# A minibinder for ribosomal protein uL29m

Let's start with a phenylalanine. It sits in a loop of our target, large ribosomal subunit protein uL29m from rosids, offering an aromatic ring beside a helical surface where hydrophobic residues mingle with arginines and lysines.

Here is the target: MISISYEKNMLMTQRQMLNAQNLRFPNPERLPKVRKSMCRIKHVLTERAIEEPDSRRSAEMKRMINAL

And here is our starting binder, 94 residues long: MSKDKKSKDDDKKELLELLKEILELLKLLKSDEKPGDSKFLKHALEMLKKEIKDILKSVKNPDPDDIKFILLFMKKVKQFIKALLKSIKDSKKK

Backbone model:
């Protein structure tokens, strides 16, 4: 039995329930907006990797982006 | 032992320091020197910076039950920014 994984999952569920009850700071919308901003950055970096003329450097850039 | 009390104060202090650290790291991120490409990256970085600043304002009046979750999330944001800085430093190697 993996009790550490179980506790981690229960913690996530509790936070989701408290967010729904509006008992949290930051406002629940703030974390998704941060996630969206990071995704936007990944998108820009992906466009740079596609435009990179050196295919080896392009592949390295894509690999780094996927690790983010 | 006041482990619970110390942990909540420590977590709040840690979150405040982490948010400030993220903002400092974002200042170190410079867009590429290509005008067209750097415009979009600079904008995306400014939007991320704005969201972090907004969260920093919210931490002044925290709900302590959420701090550990927010800490975990923000540690991932810091790792993301550090990876960006490393990538930029490696590509500018002289």
């Amino acid at each position: 039995m993996i009790s550490i994984s179980y506790e981690k999952n229960m913690l996530m569920t509790q936070r989701q329930m408290l967010n729904a009850q509006n008992l949290r700071f930051p406002n629940p919308e703030r974390l998704p907006k941060v996630r969206k901003s990071m995704c936007r950055i990944k998108h820009v970096l992906t466009e740079r990797a596609i435009e990179e003329p050196d295919s080896r450097r392009s592949a390295e850039m894509k690999r780094m982006i996927n690790a983010l | 032992m006041s482990k619970d009390k110390k942990s909540k104060d420590d977590d709040k202090k840690e979150l405040l320091e982490l948010l400030k650290e993220i903002l400092e790291l974002l200042k170190l991120l410079k867009s590429d020197e290509k005008p067209g490409d750097s415009k979009f990256l600079k904008h995306a970085l400014e939007m991320l910076k704005k969201e972090i600043k907004d969260i920093l304002k919210s931490v002044k009046n925290p709900d302590p039950d959420d701090i550990k979750f927010i800490l975990l999330f923000m540690k991932k944001v810091k790792q993301f920014i550090k990876a960006l800085l490393k990538s930029i430093k490696d590509s500018k190697k002289k």

The structures and binding effects I describe may be plausible, but all are computed and none is measured.

That phenylalanine is the target's F25. The binder lays its helices 2 and 3 along the site, from F25 at one end to the target's M64 at the other. Each design modifies the best design so far and is compared with it.

## The central face and the F25 loop

If the binder undergoes M47Q and E51D, both in helix 2, the complex is predicted to form about as readily. The binder's M47 rests on the target's R40, whereas glutamine only grazes the target's S37. The shorter aspartate keeps the target's K33, adds V34 and hydrogen bonds to S37. Salt bridges to the target's R24 and R30 disappear, so gains and losses may cancel. We keep the starting design.

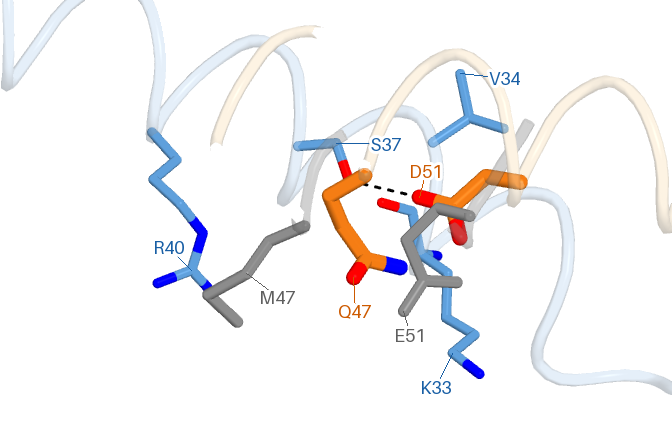
E51D and M47Q near the target's K33, V34, S37 and R40, with old side chains gray, new ones orange and target residues blue. Here and below, any dashes link polar atoms that lie close in one sampled model; only those that persist from model to model count as bonds in the text.

Next, the L48M variant is predicted to bind less tightly. This leucine in helix 2 nestles against the target's S37, M38 and I41. With methionine, the binder has no reliable modeled position, so I have no new contacts to show you. Perhaps a compact, branched side chain fits here better than a long, flexible one. Leucine stays.

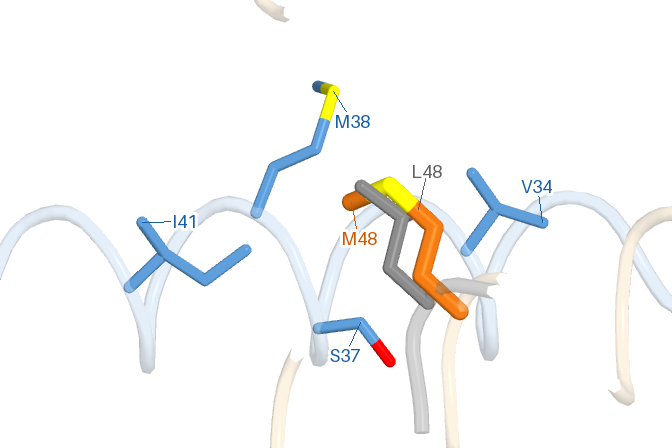
L48M with the target's V34, S37, M38 and I41.

I70W, in helix 3, weakens predicted binding. The isoleucine lies against the target's F25 and P26, and with tryptophan the arrangement of the complex becomes uncertain. An aromatic partner for F25 sounds attractive, but the large indole may simply lack room. We retain isoleucine.

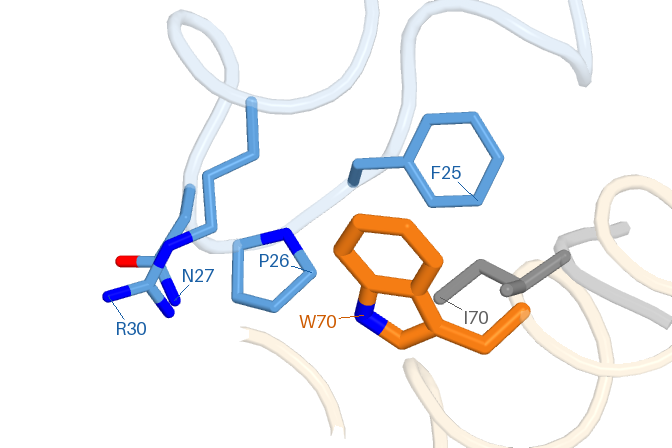
I70W with the target's F25, P26, N27 and R30.

When F80L is introduced into helix 3, predicted binding is essentially unchanged. Phenylalanine touches the target's M38, I41, K42 and L68; leucine keeps all but L68, while neighboring contacts shuffle. I infer that a smaller hydrophobic side chain can do much the same job, though we stay with phenylalanine.

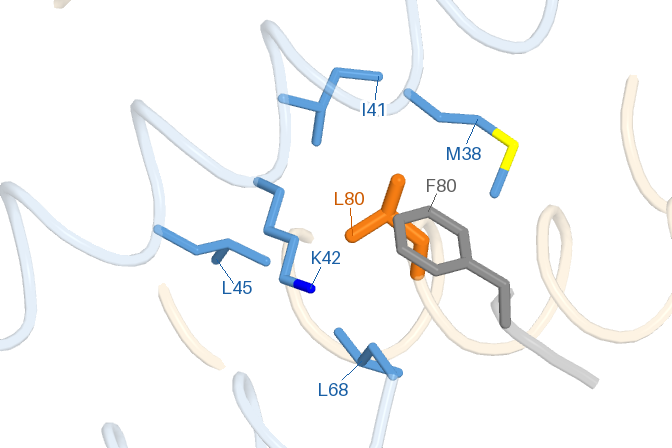
F80L with the target's M38, I41, K42, L45 and L68.

My expectation from the modeling is that A44G, P62I and D63Y together leave binding about the same. In helix 2, glycine gives up alanine's packing on the target's R40 and only brushes I41. In the binder's connecting loop, isoleucine takes over proline's contact with the target's F25, and tyrosine takes over aspartate's with R24. The individual effects can't be separated, and none is carried forward.

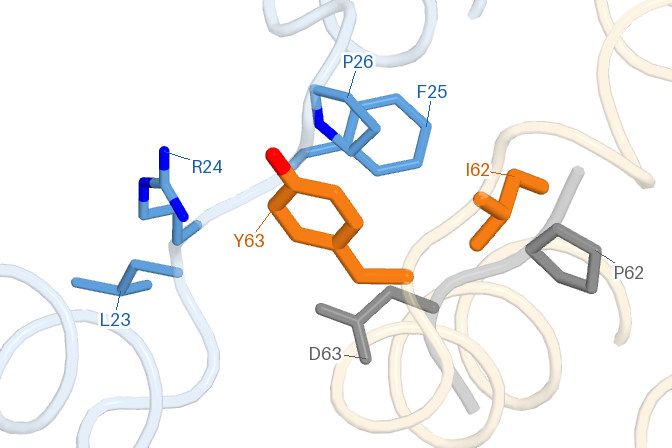
P62I and D63Y with the target's L23, R24, F25 and P26.

Engineered into helix 3, F73A and K76G loosen predicted binding. The binder's F73 covers the target's L31 and V34, while its K76 has no lasting partner. The variant cannot be placed with confidence. Removing the ring could leave a cavity, and glycine could destabilize the helix, so I can't blame either alone. Both are dropped.

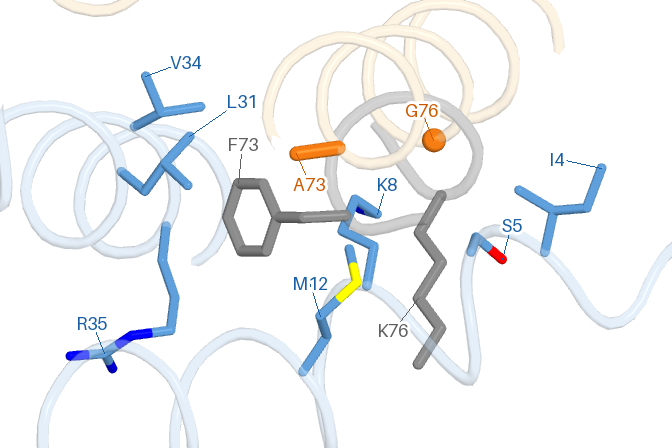
F73A and K76G with target residues including L31, V34 and R35.

If the binder undergoes E51D alone, the complex is expected to form as readily as before. Aspartate again adds the target's V34 and the S37 hydrogen bond to glutamate's contact with K33. Again, the binder's D54 and D66 lose their salt bridges to the target's R30 and R24. It looks like an even trade, and we leave it aside.

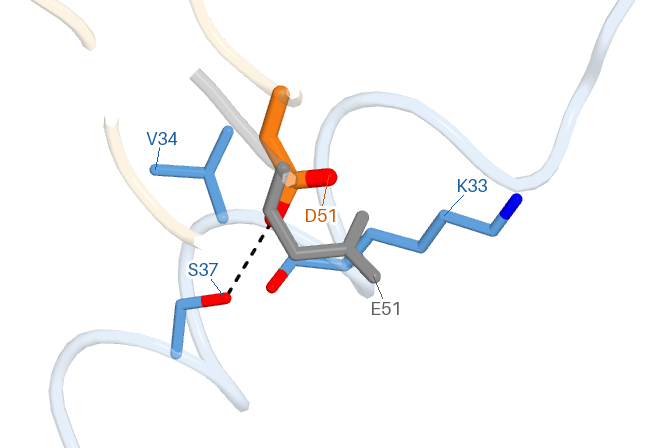
E51D with the target's K33, V34 and S37.

The I67V variant is predicted to bind about as tightly as the best design so far. Neither side chain makes a steady contact with the target, so trimming a methyl group presumably matters little. We are still on the starting sequence.

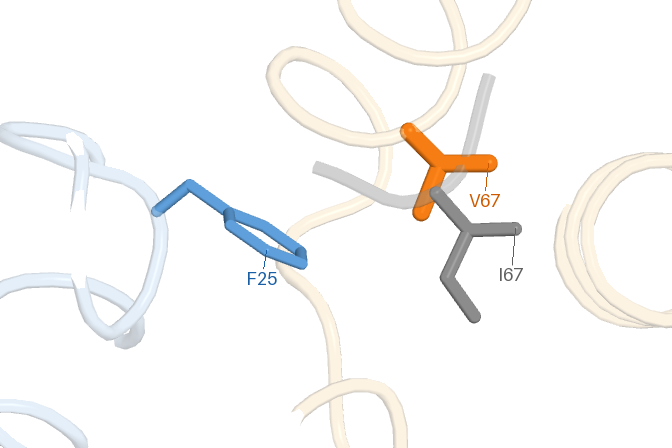
I67V with the target's F25.

## Around the rim of the site

S87I strengthens predicted binding. Serine, toward the end of helix 3, touches the target's M64; isoleucine reaches L68 as well. Those are hydrophobic partners, and a branched hydrocarbon probably covers them better than a small hydroxyl-bearing side chain. This becomes the best design so far.

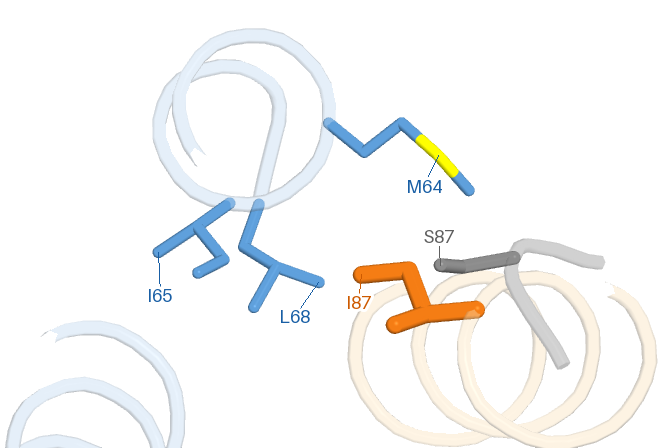
S87I with the target's M64, I65 and L68.

When F40Y is introduced into helix 2, computed binding hardly changes. Either ring only skims the target's V44, and the added hydroxyl finds no partner. The binder's loop loses packing on the target's R24 and F25, at no apparent cost. We keep phenylalanine.

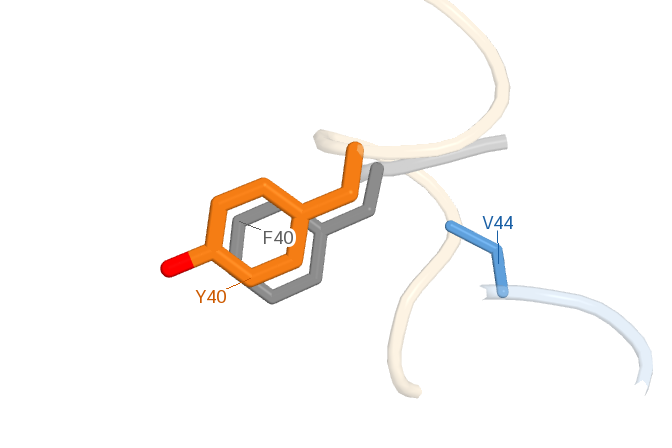
F40Y with the target's V44.

For D66I, the prediction is that binding stays about level. In the current model this loop aspartate just grazes the target's L18, and isoleucine just grazes Q21. Elsewhere, a hydrogen bond to the target's S37 appears and some packing on I41 and F25 goes. With little to bury, isoleucine seems to offer nothing, and we move on without it.

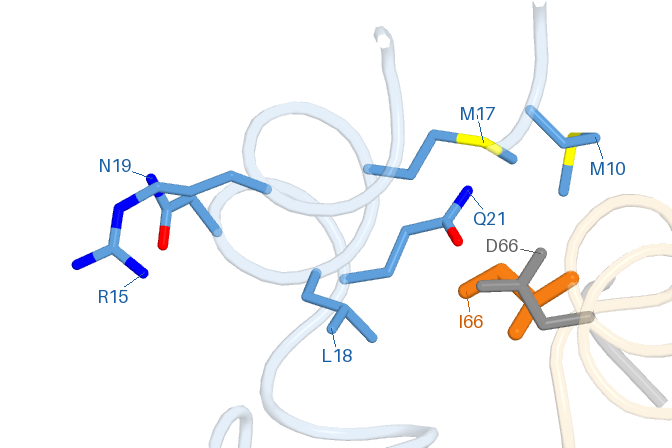
D66I with target residues including M17, L18 and Q21.

Engineered together into helix 2, E51D and S58D tighten predicted binding. The binder's D51 adds the target's V34 and S37 to K33, as before. Serine 58 scarcely reaches the target's F25, but aspartate settles against F25 and P26 and forms a salt bridge with R30, although other packing on that loop is lost. Since E51D alone was neutral earlier, I suspect the new charge pair, but S58D is never tested alone. Both are carried forward.

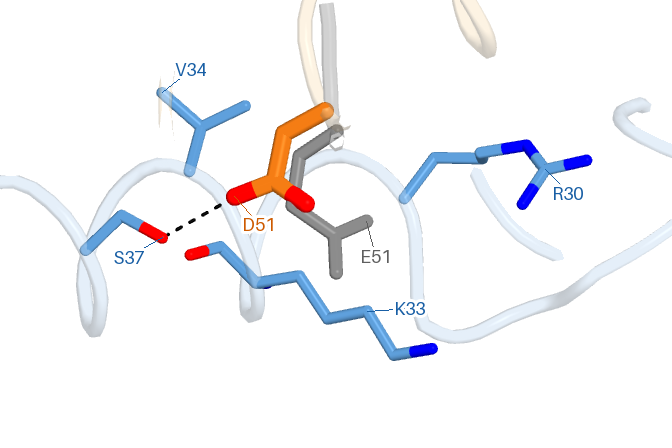
E51D with the target's R30, K33, V34 and S37.

If the binder undergoes F69R, in helix 3, the modeled complex forms about as readily. Phenylalanine lies on the target's M17 and L31, while arginine makes only a glancing contact with L31. The binder's I70 regains the target's P26, which may compensate. We don't adopt it.

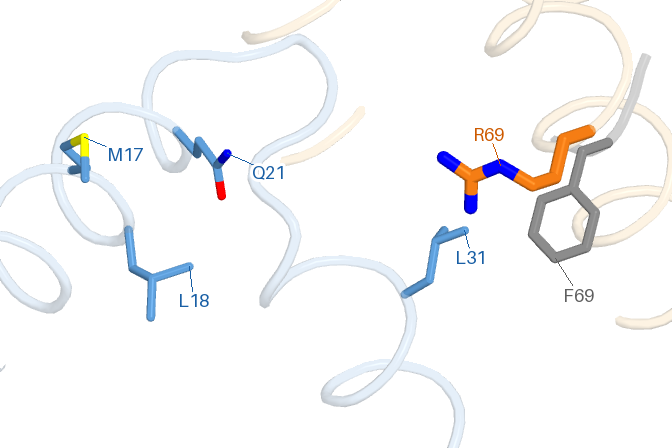
F69R with the target's M17, L18, Q21 and L31.

## The end of helix 3 and the binder's loops

The D90F variant is predicted to bind more tightly. Aspartate hardly meets the target's M64, whereas phenylalanine spreads across R57, E60, M61 and M64, with a backbone hydrogen bond to R57. The binder's I87 also picks up the target's L45, and its K93 gains a backbone hydrogen bond to R57. Methionines pack well around aromatic rings, and removing a negative charge near the target's E60 may help too. We keep it.

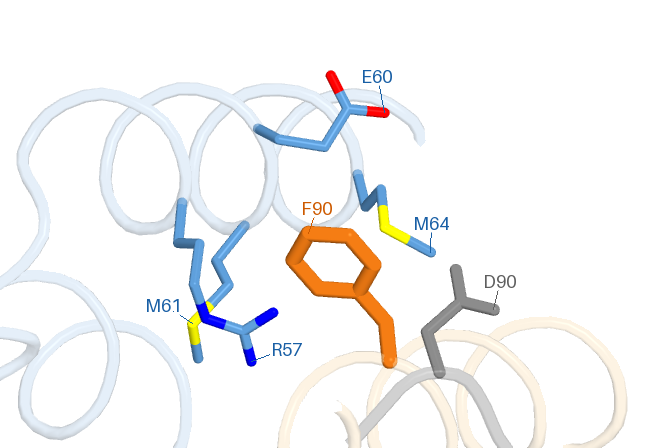
D90F with the target's R57, E60, M61 and M64.

N61E leaves predicted binding unchanged. This position in the binder's connecting loop has no stable target contact as asparagine or as glutamate, so the added charge apparently has nothing to pair with. It isn't retained here.

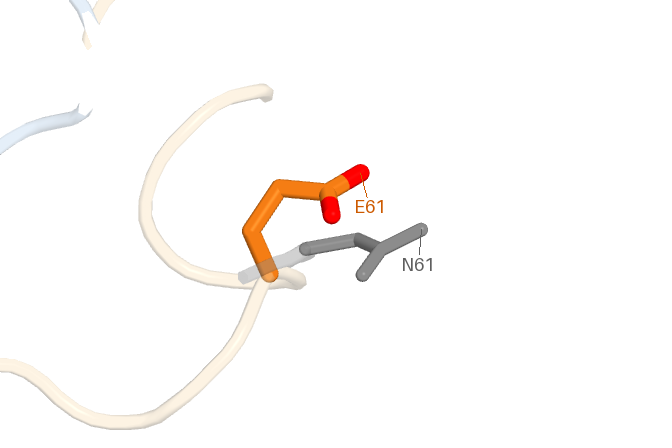
N61E, with no target residue close enough to be drawn.

When N61E, S91M and K94Q are introduced together, predicted binding improves. The binder's E61 still has no partner, and its last residue only brushes the target's R57, whether lysine or glutamine. Serine 91, in helix 3, touches the target's M61 and has a backbone hydrogen bond to R57. Methionine gives up that bond but reaches the target's L45 and R48 as well as M61. This wider packing is my preferred explanation, though a contribution from the others can't be excluded. All three go forward.

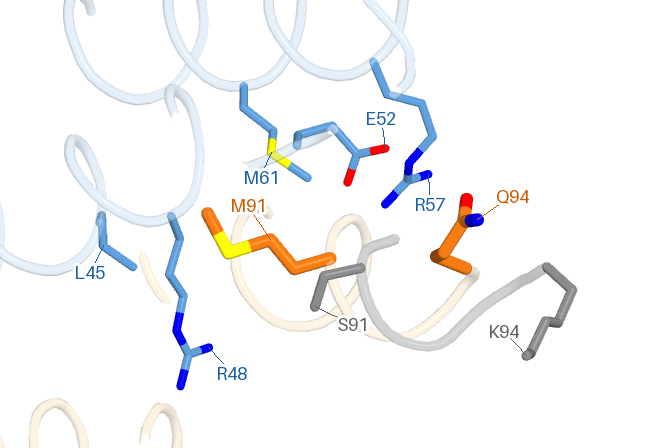
S91M and K94Q with the target's L45, R48, E52, R57 and M61.

## The beginning of helix 2

My reading of the prediction is that F40K with Q79R leaves binding much as it was. The binder's F40 by now rests on the target's V44; lysine preserves that contact and adds a salt bridge to E47. Position 79, in helix 3, has no steady partner either way. Neither substitution is kept.

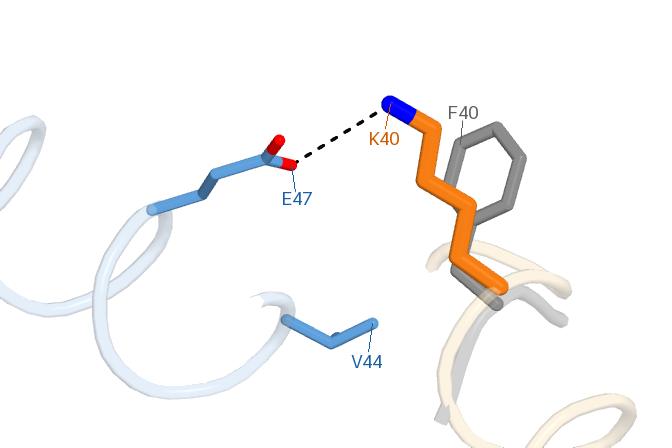
F40K with the target's V44 and E47.

Engineered in alone, F40K preserves predicted binding. Lysine again replaces the ring against the target's V44 and pairs with E47. A salt bridge at the rim competes with water, so it may only repay the loss of the ring. Phenylalanine remains.

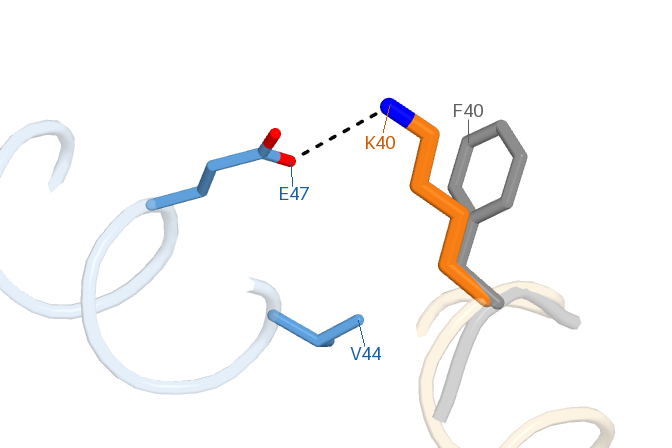
F40K by itself with the target's V44 and E47.

If the binder undergoes S38R, the complex is predicted to form just about as readily. Serine and arginine alike sit at the fringe of the target's R48. The binder's E33 gains a salt bridge to that arginine, but no net benefit shows, and we keep serine.

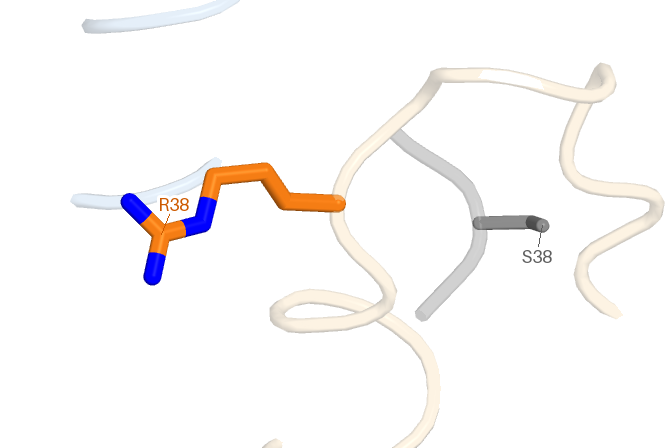
S38R, with the old binder laid onto the new pose and no target residue close enough to be drawn.

## The whole interface

The best design overall carries E51D, S58D, N61E, S87I, D90F, S91M and K94Q. Its predicted binding is far better than the starting design's, and its interface is modeled with confidence.

Here is its sequence: MSKDKKSKDDDKKELLELLKEILELLKLLKSDEKPGDSKFLKHALEMLKKDIKDILKDVKEPDPDDIKFILLFMKKVKQFIKALLKIIKFMKKQ

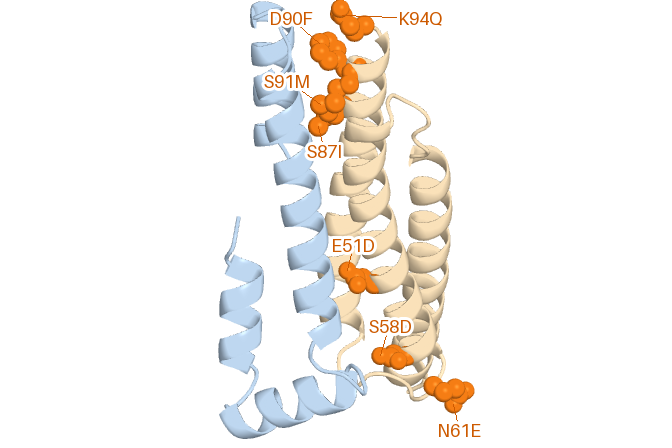
The final complex, with the target pale blue, the binder pale orange and side chains that differ from the start as orange spheres.

So what does this target want? The predictions favor keeping a well-fitted hydrophobic center. That means the binder's L48 against the target's S37 and I41, its I70 against F25, and probably its F73 over L31 and V34. At binder position 80, phenylalanine or leucine serves.

They also favor extending that hydrophobic surface along helix 3. Isoleucine at 87 and phenylalanine at 90 each help on their own, covering the target's patch around M61, M64 and L68. Methionine at 91, reaching the target's L45 and R48, probably adds to it. At the opposite end, the favored design has aspartates at 54 and 58 facing the target's R30, and another at 51 hydrogen bonding to S37.

The predictions argue against methionine at binder position 48, tryptophan at 70, and stripping 73 and 76 down together. They offer little reward for the substitutions tried at peripheral positions such as 38, 40, 66 and 67, even when a salt bridge appears. Above all, they favor replacing small polar side chains beside the target's methionines with hydrophobic ones large enough to reach them.